# Mutating a minibinder against a YdhG-like protein

The starting design is a helical minibinder of 93 residues that sits against its target, a YdhG-like domain-containing protein from Actinomycetes, mainly through its third and fourth helices. Its first helix meets the target's C-terminal tail, and its second reaches a loop.

Target sequence: MALKTLDEFLGTIPQGDKRDRMVEVLDWVASTYPELELRIAWNQPMFTHHGTFIIGFSAASKHMAMAPERHTMIHFEDFMKSRGTDHGKMFARQPWAKPFDYELATAFTDYQLETKKDVTSFWMPKEG

Starting binder sequence: MLLEIFDKVFEEFIKENPEAVEIMAKGMMSPEKYSDEVDEALEKYFPRFLERVKAEAKRRGLKPFTKKEIEQLDVNFFKELFAEADKVVKSLQ

Computed backbone of the complex, before any changes:
Amino acid sequence: MALKTLDEFLGTIPQGDKRDRMVEVLDWVASTYPELELRIAWNQPMFTHHGTFIIGFSAASKHMAMAPERHTMIHFEDFMKSRGTDHGKMFARQPWAKPFDYELATAFTDYQLETKKDVTSFWMPKEG
Amino acid sequence: MLLEIFDKVFEEFIKENPEAVEIMAKGMMSPEKYSDEVDEALEKYFPRFLERVKAEAKRRGLKPFTKKEIEQLDVNFFKELFAEADKVVKSLQ
Repeated sequence: MALKTLDEFLGTIPQGDKRDRMVEVLDWVASTYPELELRIAWNQPMFTHHGTFIIGFSAASKHMAMAPERHTMIHFEDFMKSRGTDHGKMFARQPWAKPFDYELATAFTDYQLETKKDVTSFWMPKEG
Repeated sequence: MLLEIFDKVFEEFIKENPEAVEIMAKGMMSPEKYSDEVDEALEKYFPRFLERVKAEAKRRGLKPFTKKEIEQLDVNFFKELFAEADKVVKSLQ
């Protein structure tokens, strides 16, 4: 199903604590970073800055996830390990049963904004 | 140099491993369903891709890659795989 609005995305999360948590996190990003624009792309809420992707979020049964980009995941690998963050190559998972890690979200978002300050494409361009 | 080698190897790699693009596209469309599978696939495919880049560089007489260069290859691999997957996603809409 192609999701076009935030309400459609939120509707895919069961009503209750999980949906409330996603709303709380998205509201936190918007209020903390008012320069970011929220949109739905690839069925996910994504925050952009002047057209470039900064950070996105998704929901699964046991966790939500935040996704910067690969270069940011590499940069914070040791930080995520030190905090016990369950992560893969592209996603930092935030179990619903644990408090959301706003410090990590801040680290991701700040680094994305700094490293992409001159980027005009949606994704970080290939270097070389 | 490195980017030329990257581009050559990447083009060959995705022709031989088209499912890497497919699983990335699935993860972009339904991360709640496929994120673990995407992570598993990426852990499998990047080392294979890297070995091919190293082999081509060695054939051309280049020195072994530094840690920073390997990280650049890693970042570039995911960027290009993401771009190919995005084409697939857009073709379905």

All structures and binding effects here come from computation, not measurement. Each candidate mutates the running best, initially the starting design.

## Arginine in place of Phe78

The binder's Phe78, on helix 4, rests against the target's Arg70, Lys89 and Met90. How is binding affected by arginine here? Very negatively, the prediction says, and the starting design stays. No reliable pose emerges, but a positive charge plausibly sits badly between two basic side chains.

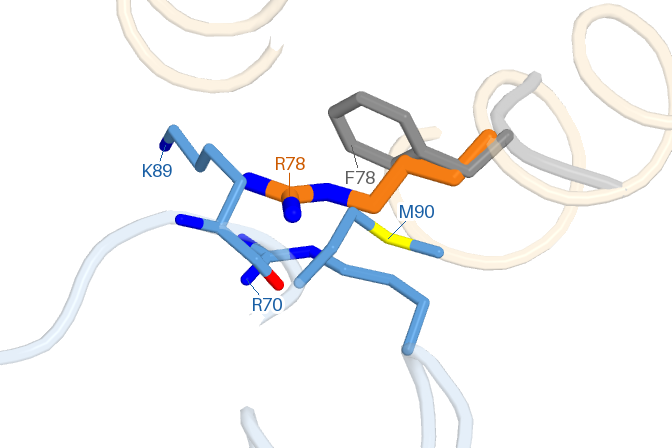
Arginine (orange) in place of Phe78 (gray), laid onto the earlier pose, with target Arg70, Lys89 and Met90 (blue). These views use one predicted model apiece and draw its polar contacts as dashes; the discussion ignores those that don't recur across predictions.

## Tyrosine in place of Glu71, aspartate in place of Ala83

On helix 4, Glu71 lies against the target's Ile74, while Ala83 has no steady partner. How does the thermodynamic favourability of binding respond to this pair? It is predicted to go up, making this the running best. Tyr71 covers the target's His71 as well as Ile74, and Asp83 grazes its Trp123. The ring may bury more surface, though neither mutation is tested alone.

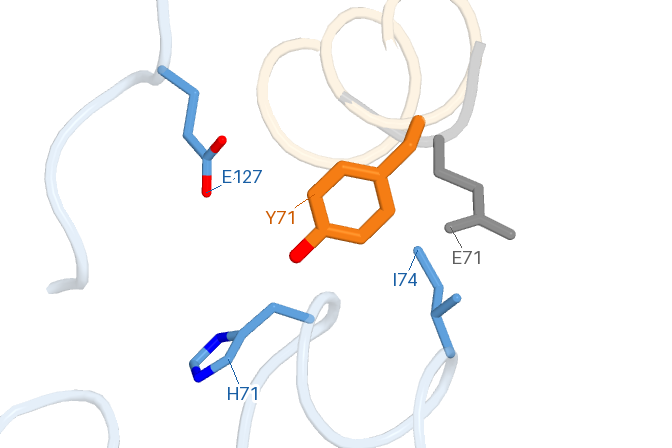
Tyrosine in place of Glu71, with target His71, Ile74 and Glu127.

## Glutamate in place of Ser35, isoleucine in place of Asp74, tyrosine in place of Glu80

Ser35 touches the target's Phe91, while Asp74 and Glu80 form salt bridges with its Arg70 and Lys126. Does this candidate at least match the running best? No, its predicted binding falls far short. It cannot be placed with confidence; removing two acids that pair with target charges is a likely cause.

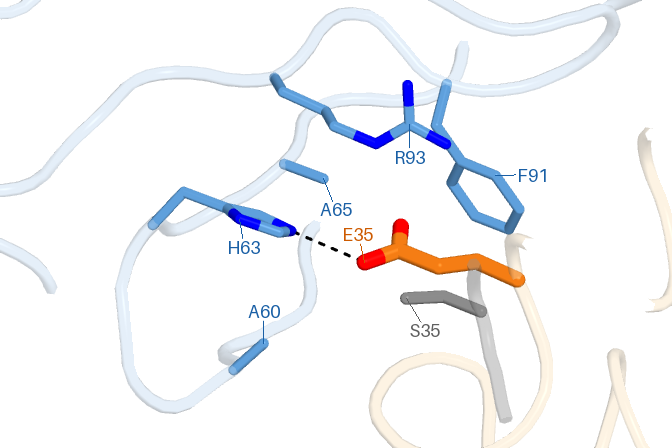
Glutamate in place of Ser35, with target His63, Phe91 and Arg93.

## Valine in place of Lys79

Lys79 lies along Pro125 and Lys126 in the target's tail. Does valine push affinity up or down? Down, as modelled. Val79 only brushes the target's Met124, and the binder's Asn76 stops packing against target Glu127. A short, branched side chain probably lacks the reach to support the tail.

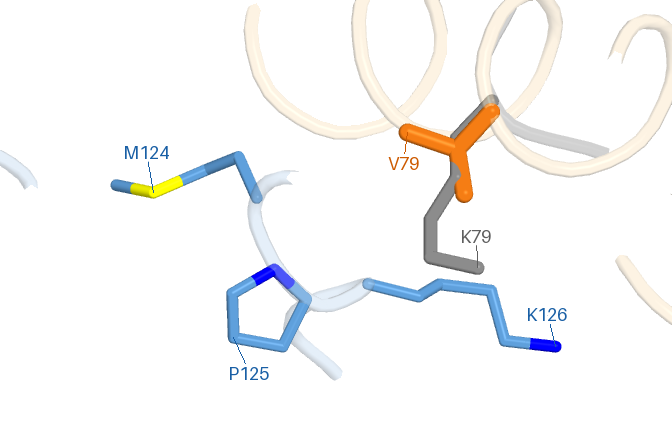
Valine in place of Lys79, with target Met124, Pro125 and Lys126.

## Tyrosine in place of Asn76, isoleucine in place of Lys79

Asn76 hydrogen-bonds to the backbone of the target's Glu127, and Lys79 lines the same tail. Should this pair be avoided? Yes, predicted binding drops sharply. Tyr76 bonds to the backbone of target Lys126 instead, and Ile79 merely skims the tail. The loose fit echoes valine's, although either mutation could be responsible.

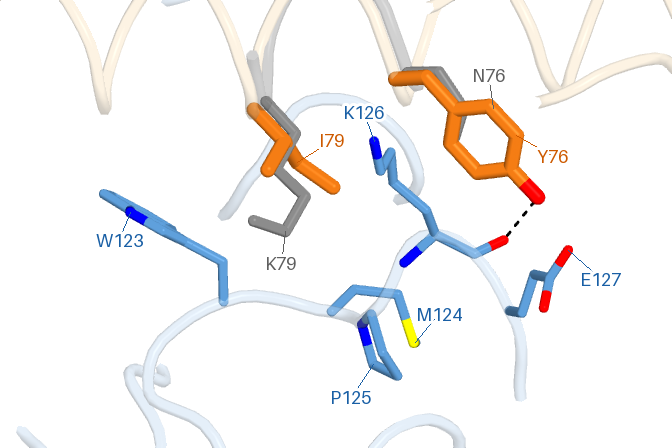
Tyrosine in place of Asn76 and isoleucine in place of Lys79, with target Trp123 through Glu127.

## Glutamine in place of Phe6, leucine in place of Met29, histidine in place of Tyr71

Phe6 grazes the target's Lys126, the backbone of Met29 bonds to its Asn43, and Tyr71 covers its His71 and Ile74. How is binding affected? It isn't, really, in the prediction, so the running best stands. Gln6 and Leu29 keep the old contacts, while the new histidine retains only target Ile74. Gains elsewhere, including a salt bridge from binder Asp74 to target Lys89, may compensate.

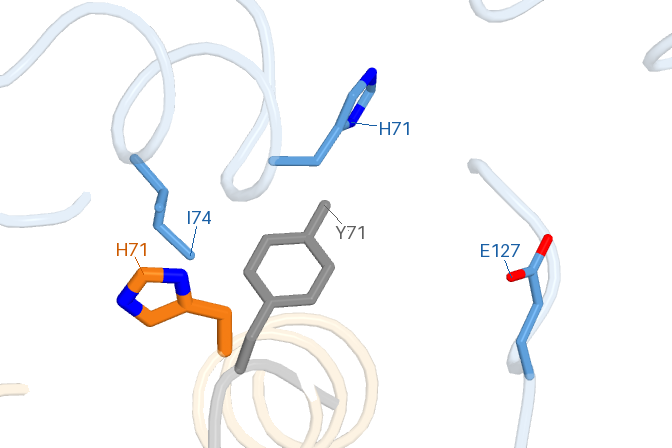
Histidine in place of Tyr71, with target His71, Ile74 and Glu127.

## Tryptophan in place of Phe78

Phe78 nestles among the target's Arg70, Lys89 and Met90. What does tryptophan do to the favourability of binding? It is computed to go down steeply. Trp78 keeps two of those partners but loses Lys89, and new contacts from helices 2 and 3 do not rescue it. The double ring may be too bulky here.

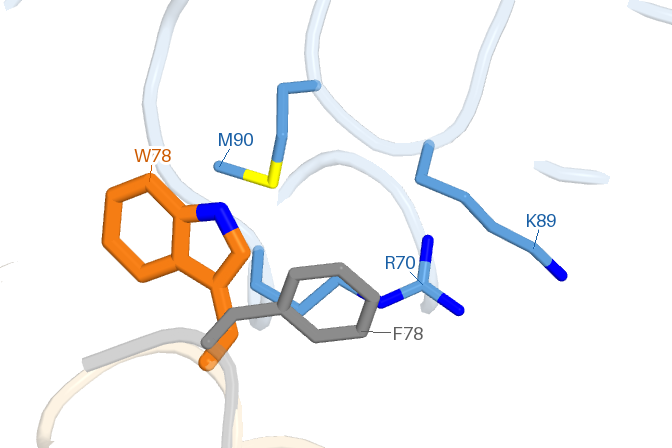
Tryptophan in place of Phe78, with target Arg70, Lys89 and Met90.

## Tyrosine in place of Phe78

This mutation adds a hydroxyl to the ring that meets the target's Arg70, Lys89 and Met90. Does it clear the bar set by the running best? Yes, its predicted binding roughly matches, though it is not carried forward. Tyr78 keeps the same partners, suggesting that the site accepts an uncharged side chain of similar size.

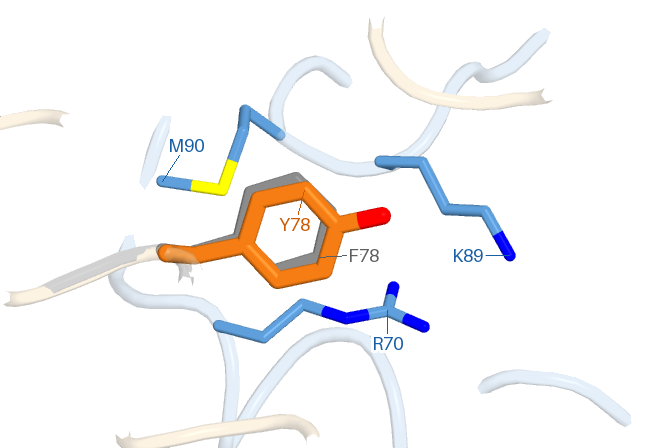
Tyrosine in place of Phe78, with target Arg70, Lys89 and Met90.

## Tyrosine in place of Asp7, isoleucine in place of Asp39, lysine in place of Leu42

Asp7 and Asp39 form salt bridges with the target's Lys126 and Arg93, and Leu42 leans on its Lys89. Would you expect affinity to move up or down? Far down, by the computation, with no dependable pose. The likely trouble is electrostatic, since two paired acids disappear and a lysine arrives beside a target lysine.

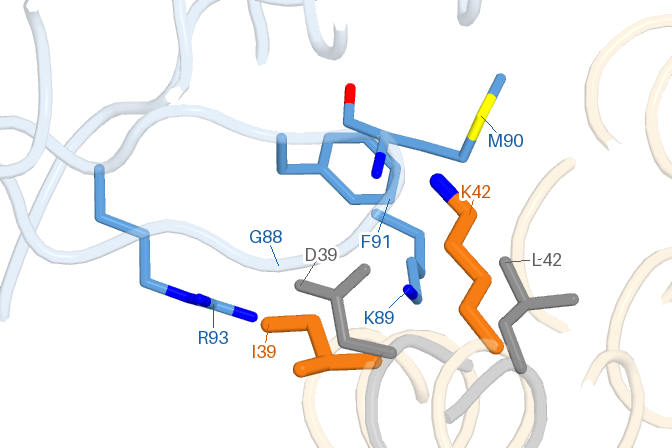
Isoleucine in place of Asp39 and lysine in place of Leu42, laid onto the earlier pose, with target Lys89, Phe91 and Arg93.

## Aspartate in place of Phe6, aspartate in place of Glu43, histidine in place of Asn76

Phe6 brushes the target's Lys126, Glu43 rests on its Lys89, and Asn76 bonds to its Glu127 backbone. Should this combination be avoided? Yes, modelled binding drops heavily. Asp43 gains a salt bridge to target Lys89, but Asp6 has no lasting contact and His76 loses the hydrogen bond. A looser hold on the tail may outweigh the gain.

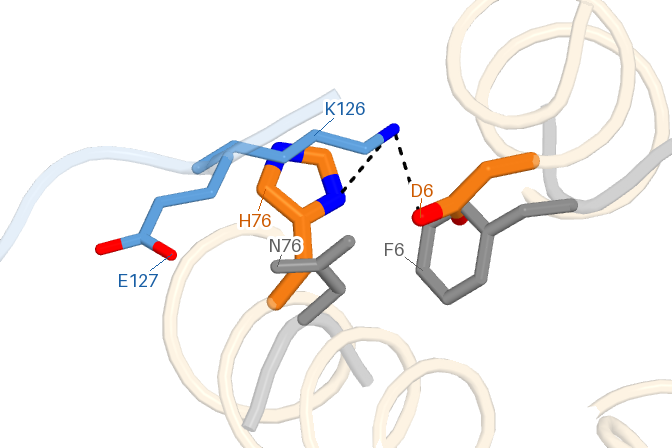
Histidine in place of Asn76 and aspartate in place of Phe6, with target Lys126 and Glu127.

## Phenylalanine in place of Met28, glutamate in place of Lys79

Met28 sits against the target's Trp42, and Lys79 against its Pro125 and Lys126. How is binding affected by these two mutations? Very negatively, according to the prediction. The pose is too uncertain for contacts to explain the loss.

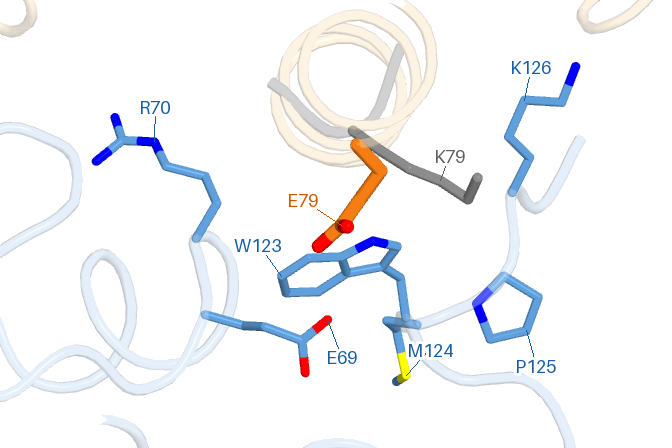
Glutamate in place of Lys79, with target Glu69, Trp123, Pro125 and Lys126.

## Phenylalanine in place of Tyr34

Tyr34, on helix 3, makes no steady contact with the target. How does removing its hydroxyl affect the favourability of binding? It is predicted to rise greatly, and this becomes the running best. Phe34 settles among the target's Trp42, Gln44, Met46 and Phe91. Nearby, the binder's Pro31 shifts, and its Met28 takes over from Met29 in bonding to target Asn43. Burying a hydroxyl without a partner is costly, which probably kept tyrosine out of this largely hydrophobic pocket.

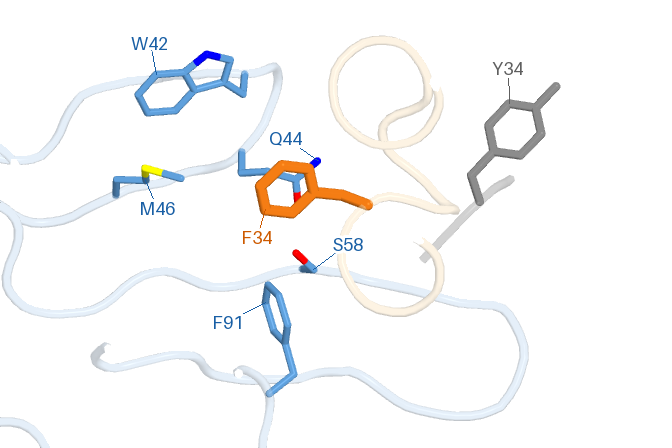
Phenylalanine in place of Tyr34, the old binder laid onto the new pose, with target Trp42, Gln44, Met46 and Phe91.

## Glutamate in place of Lys54

Lys54, further along helix 3, has no regular target partner. Is the glutamate candidate at least as good as the running best? Yes, it is predicted to bind about equally, without replacing it. Glu54 also stays clear of the target, which probably explains why reversing the charge matters little.

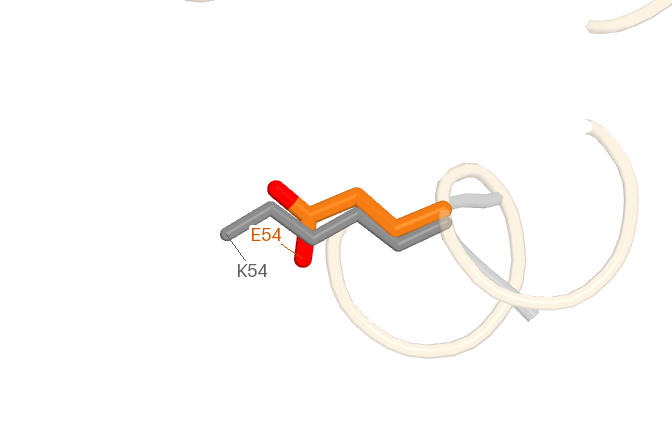
Glutamate in place of Lys54, with no target residue near enough to draw.

## Serine in place of Asp7, histidine in place of Phe34, valine in place of Asn76

Phe34 fills the hydrophobic pocket, while Asp7 and Asn76 hold the target's Lys126 and Glu127. Do these mutations push affinity up or down? Far down, as computed. His34 leaves the pocket, Ser7 loses the salt bridge, and Val76 loses the hydrogen bond. Histidine may be too polar for the pocket, but any of these losses could contribute.

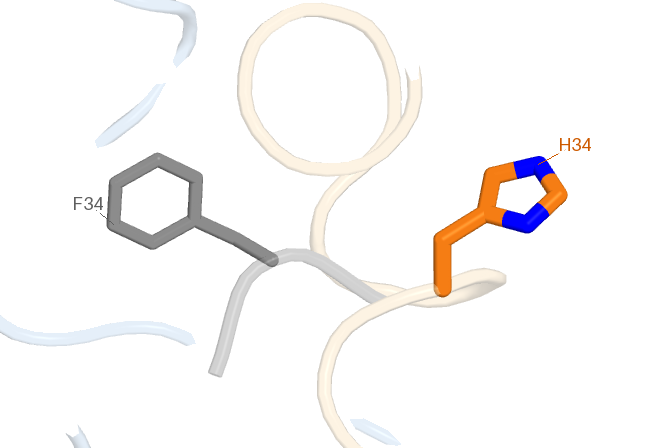
Histidine in place of Phe34, the old binder laid onto the new pose, with no target residue near enough to draw.

## Lysine in place of Met28, aspartate in place of Ser35, tryptophan in place of Lys79

Met28, Ser35 and Lys79 now touch the target's Trp42, Phe91 and Trp123, respectively. Is this set one to avoid? Yes, expected binding falls a long way. Asp35 gains hydrogen bonds to target Ser58 and His63, and Trp79 reaches target Glu69 and Lys126. However, Lys28 leaves target Trp42, Phe34 loses target Met46, and the binder's Asp7 loses its salt bridge. The new contacts may come at the expense of a better fit.

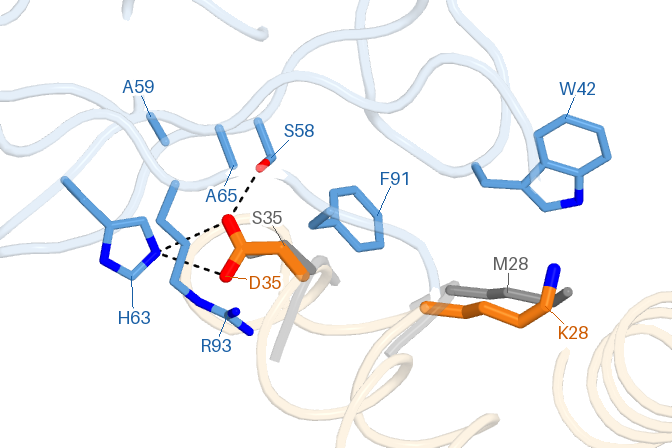
Aspartate in place of Ser35 and lysine in place of Met28, with target Trp42, Ser58, His63 and Phe91.

## Methionine in place of Phe6, aspartate in place of Tyr71, glutamine in place of Phe78

Phe6 grazes the target's Lys126, Tyr71 covers its His71 and Ile74, and Phe78 now meets its Arg70, Met90 and Trp123. How is binding affected? Positively, in the prediction, giving a new running best. Gln78 keeps the ring's partners and adds a hydrogen bond to the backbone of target Arg70. Met6 has no steady contact, and Asp71 touches only target Ile74. The added bond may help, though no candidate isolates it.

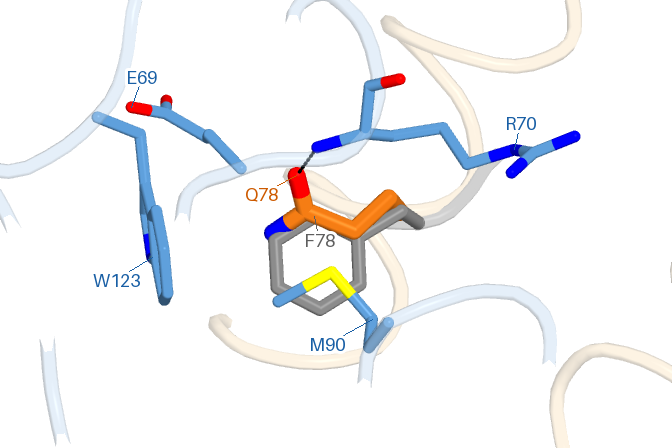
Glutamine in place of Phe78, with target Glu69, Arg70, Met90 and Trp123.

## What this target wants from a binder

The best design overall carries Met6, Phe34, Asp71, Gln78 and Asp83. It has a confidently modelled interface and is predicted to bind far better than the start.

Final binder sequence: MLLEIMDKVFEEFIKENPEAVEIMAKGMMSPEKFSDEVDEALEKYFPRFLERVKAEAKRRGLKPFTKKEIDQLDVNFQKELFDEADKVVKSLQ

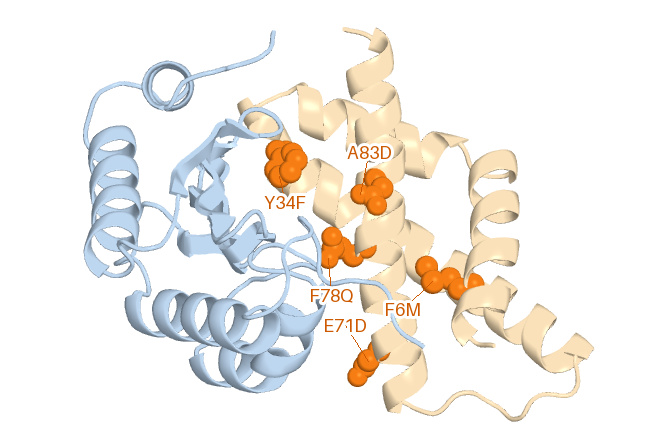
The final complex, target pale blue and binder pale orange, with side chains that differ from the start as orange spheres.

Most clearly, the predictions favour phenylalanine at binder position 34, in the pocket lined by the target's Trp42, Met46 and Phe91. At position 78 they favour an uncharged side chain of moderate size: phenylalanine, tyrosine or, in the final combination, glutamine. Binder positions 6, 54 and 71 appear more forgiving.

On evidence mostly from combined mutations, they also favour keeping the binder's Asp7, Asp39, Asp74 and Glu80 opposite the target's basic residues, its Met28 against target Trp42, and its hydrogen-bonding Asn76 and long Lys79 along the tail. They argue against polar rings at 34, arginine or tryptophan at 78, short branched side chains at 79, and removing the acids that form salt bridges.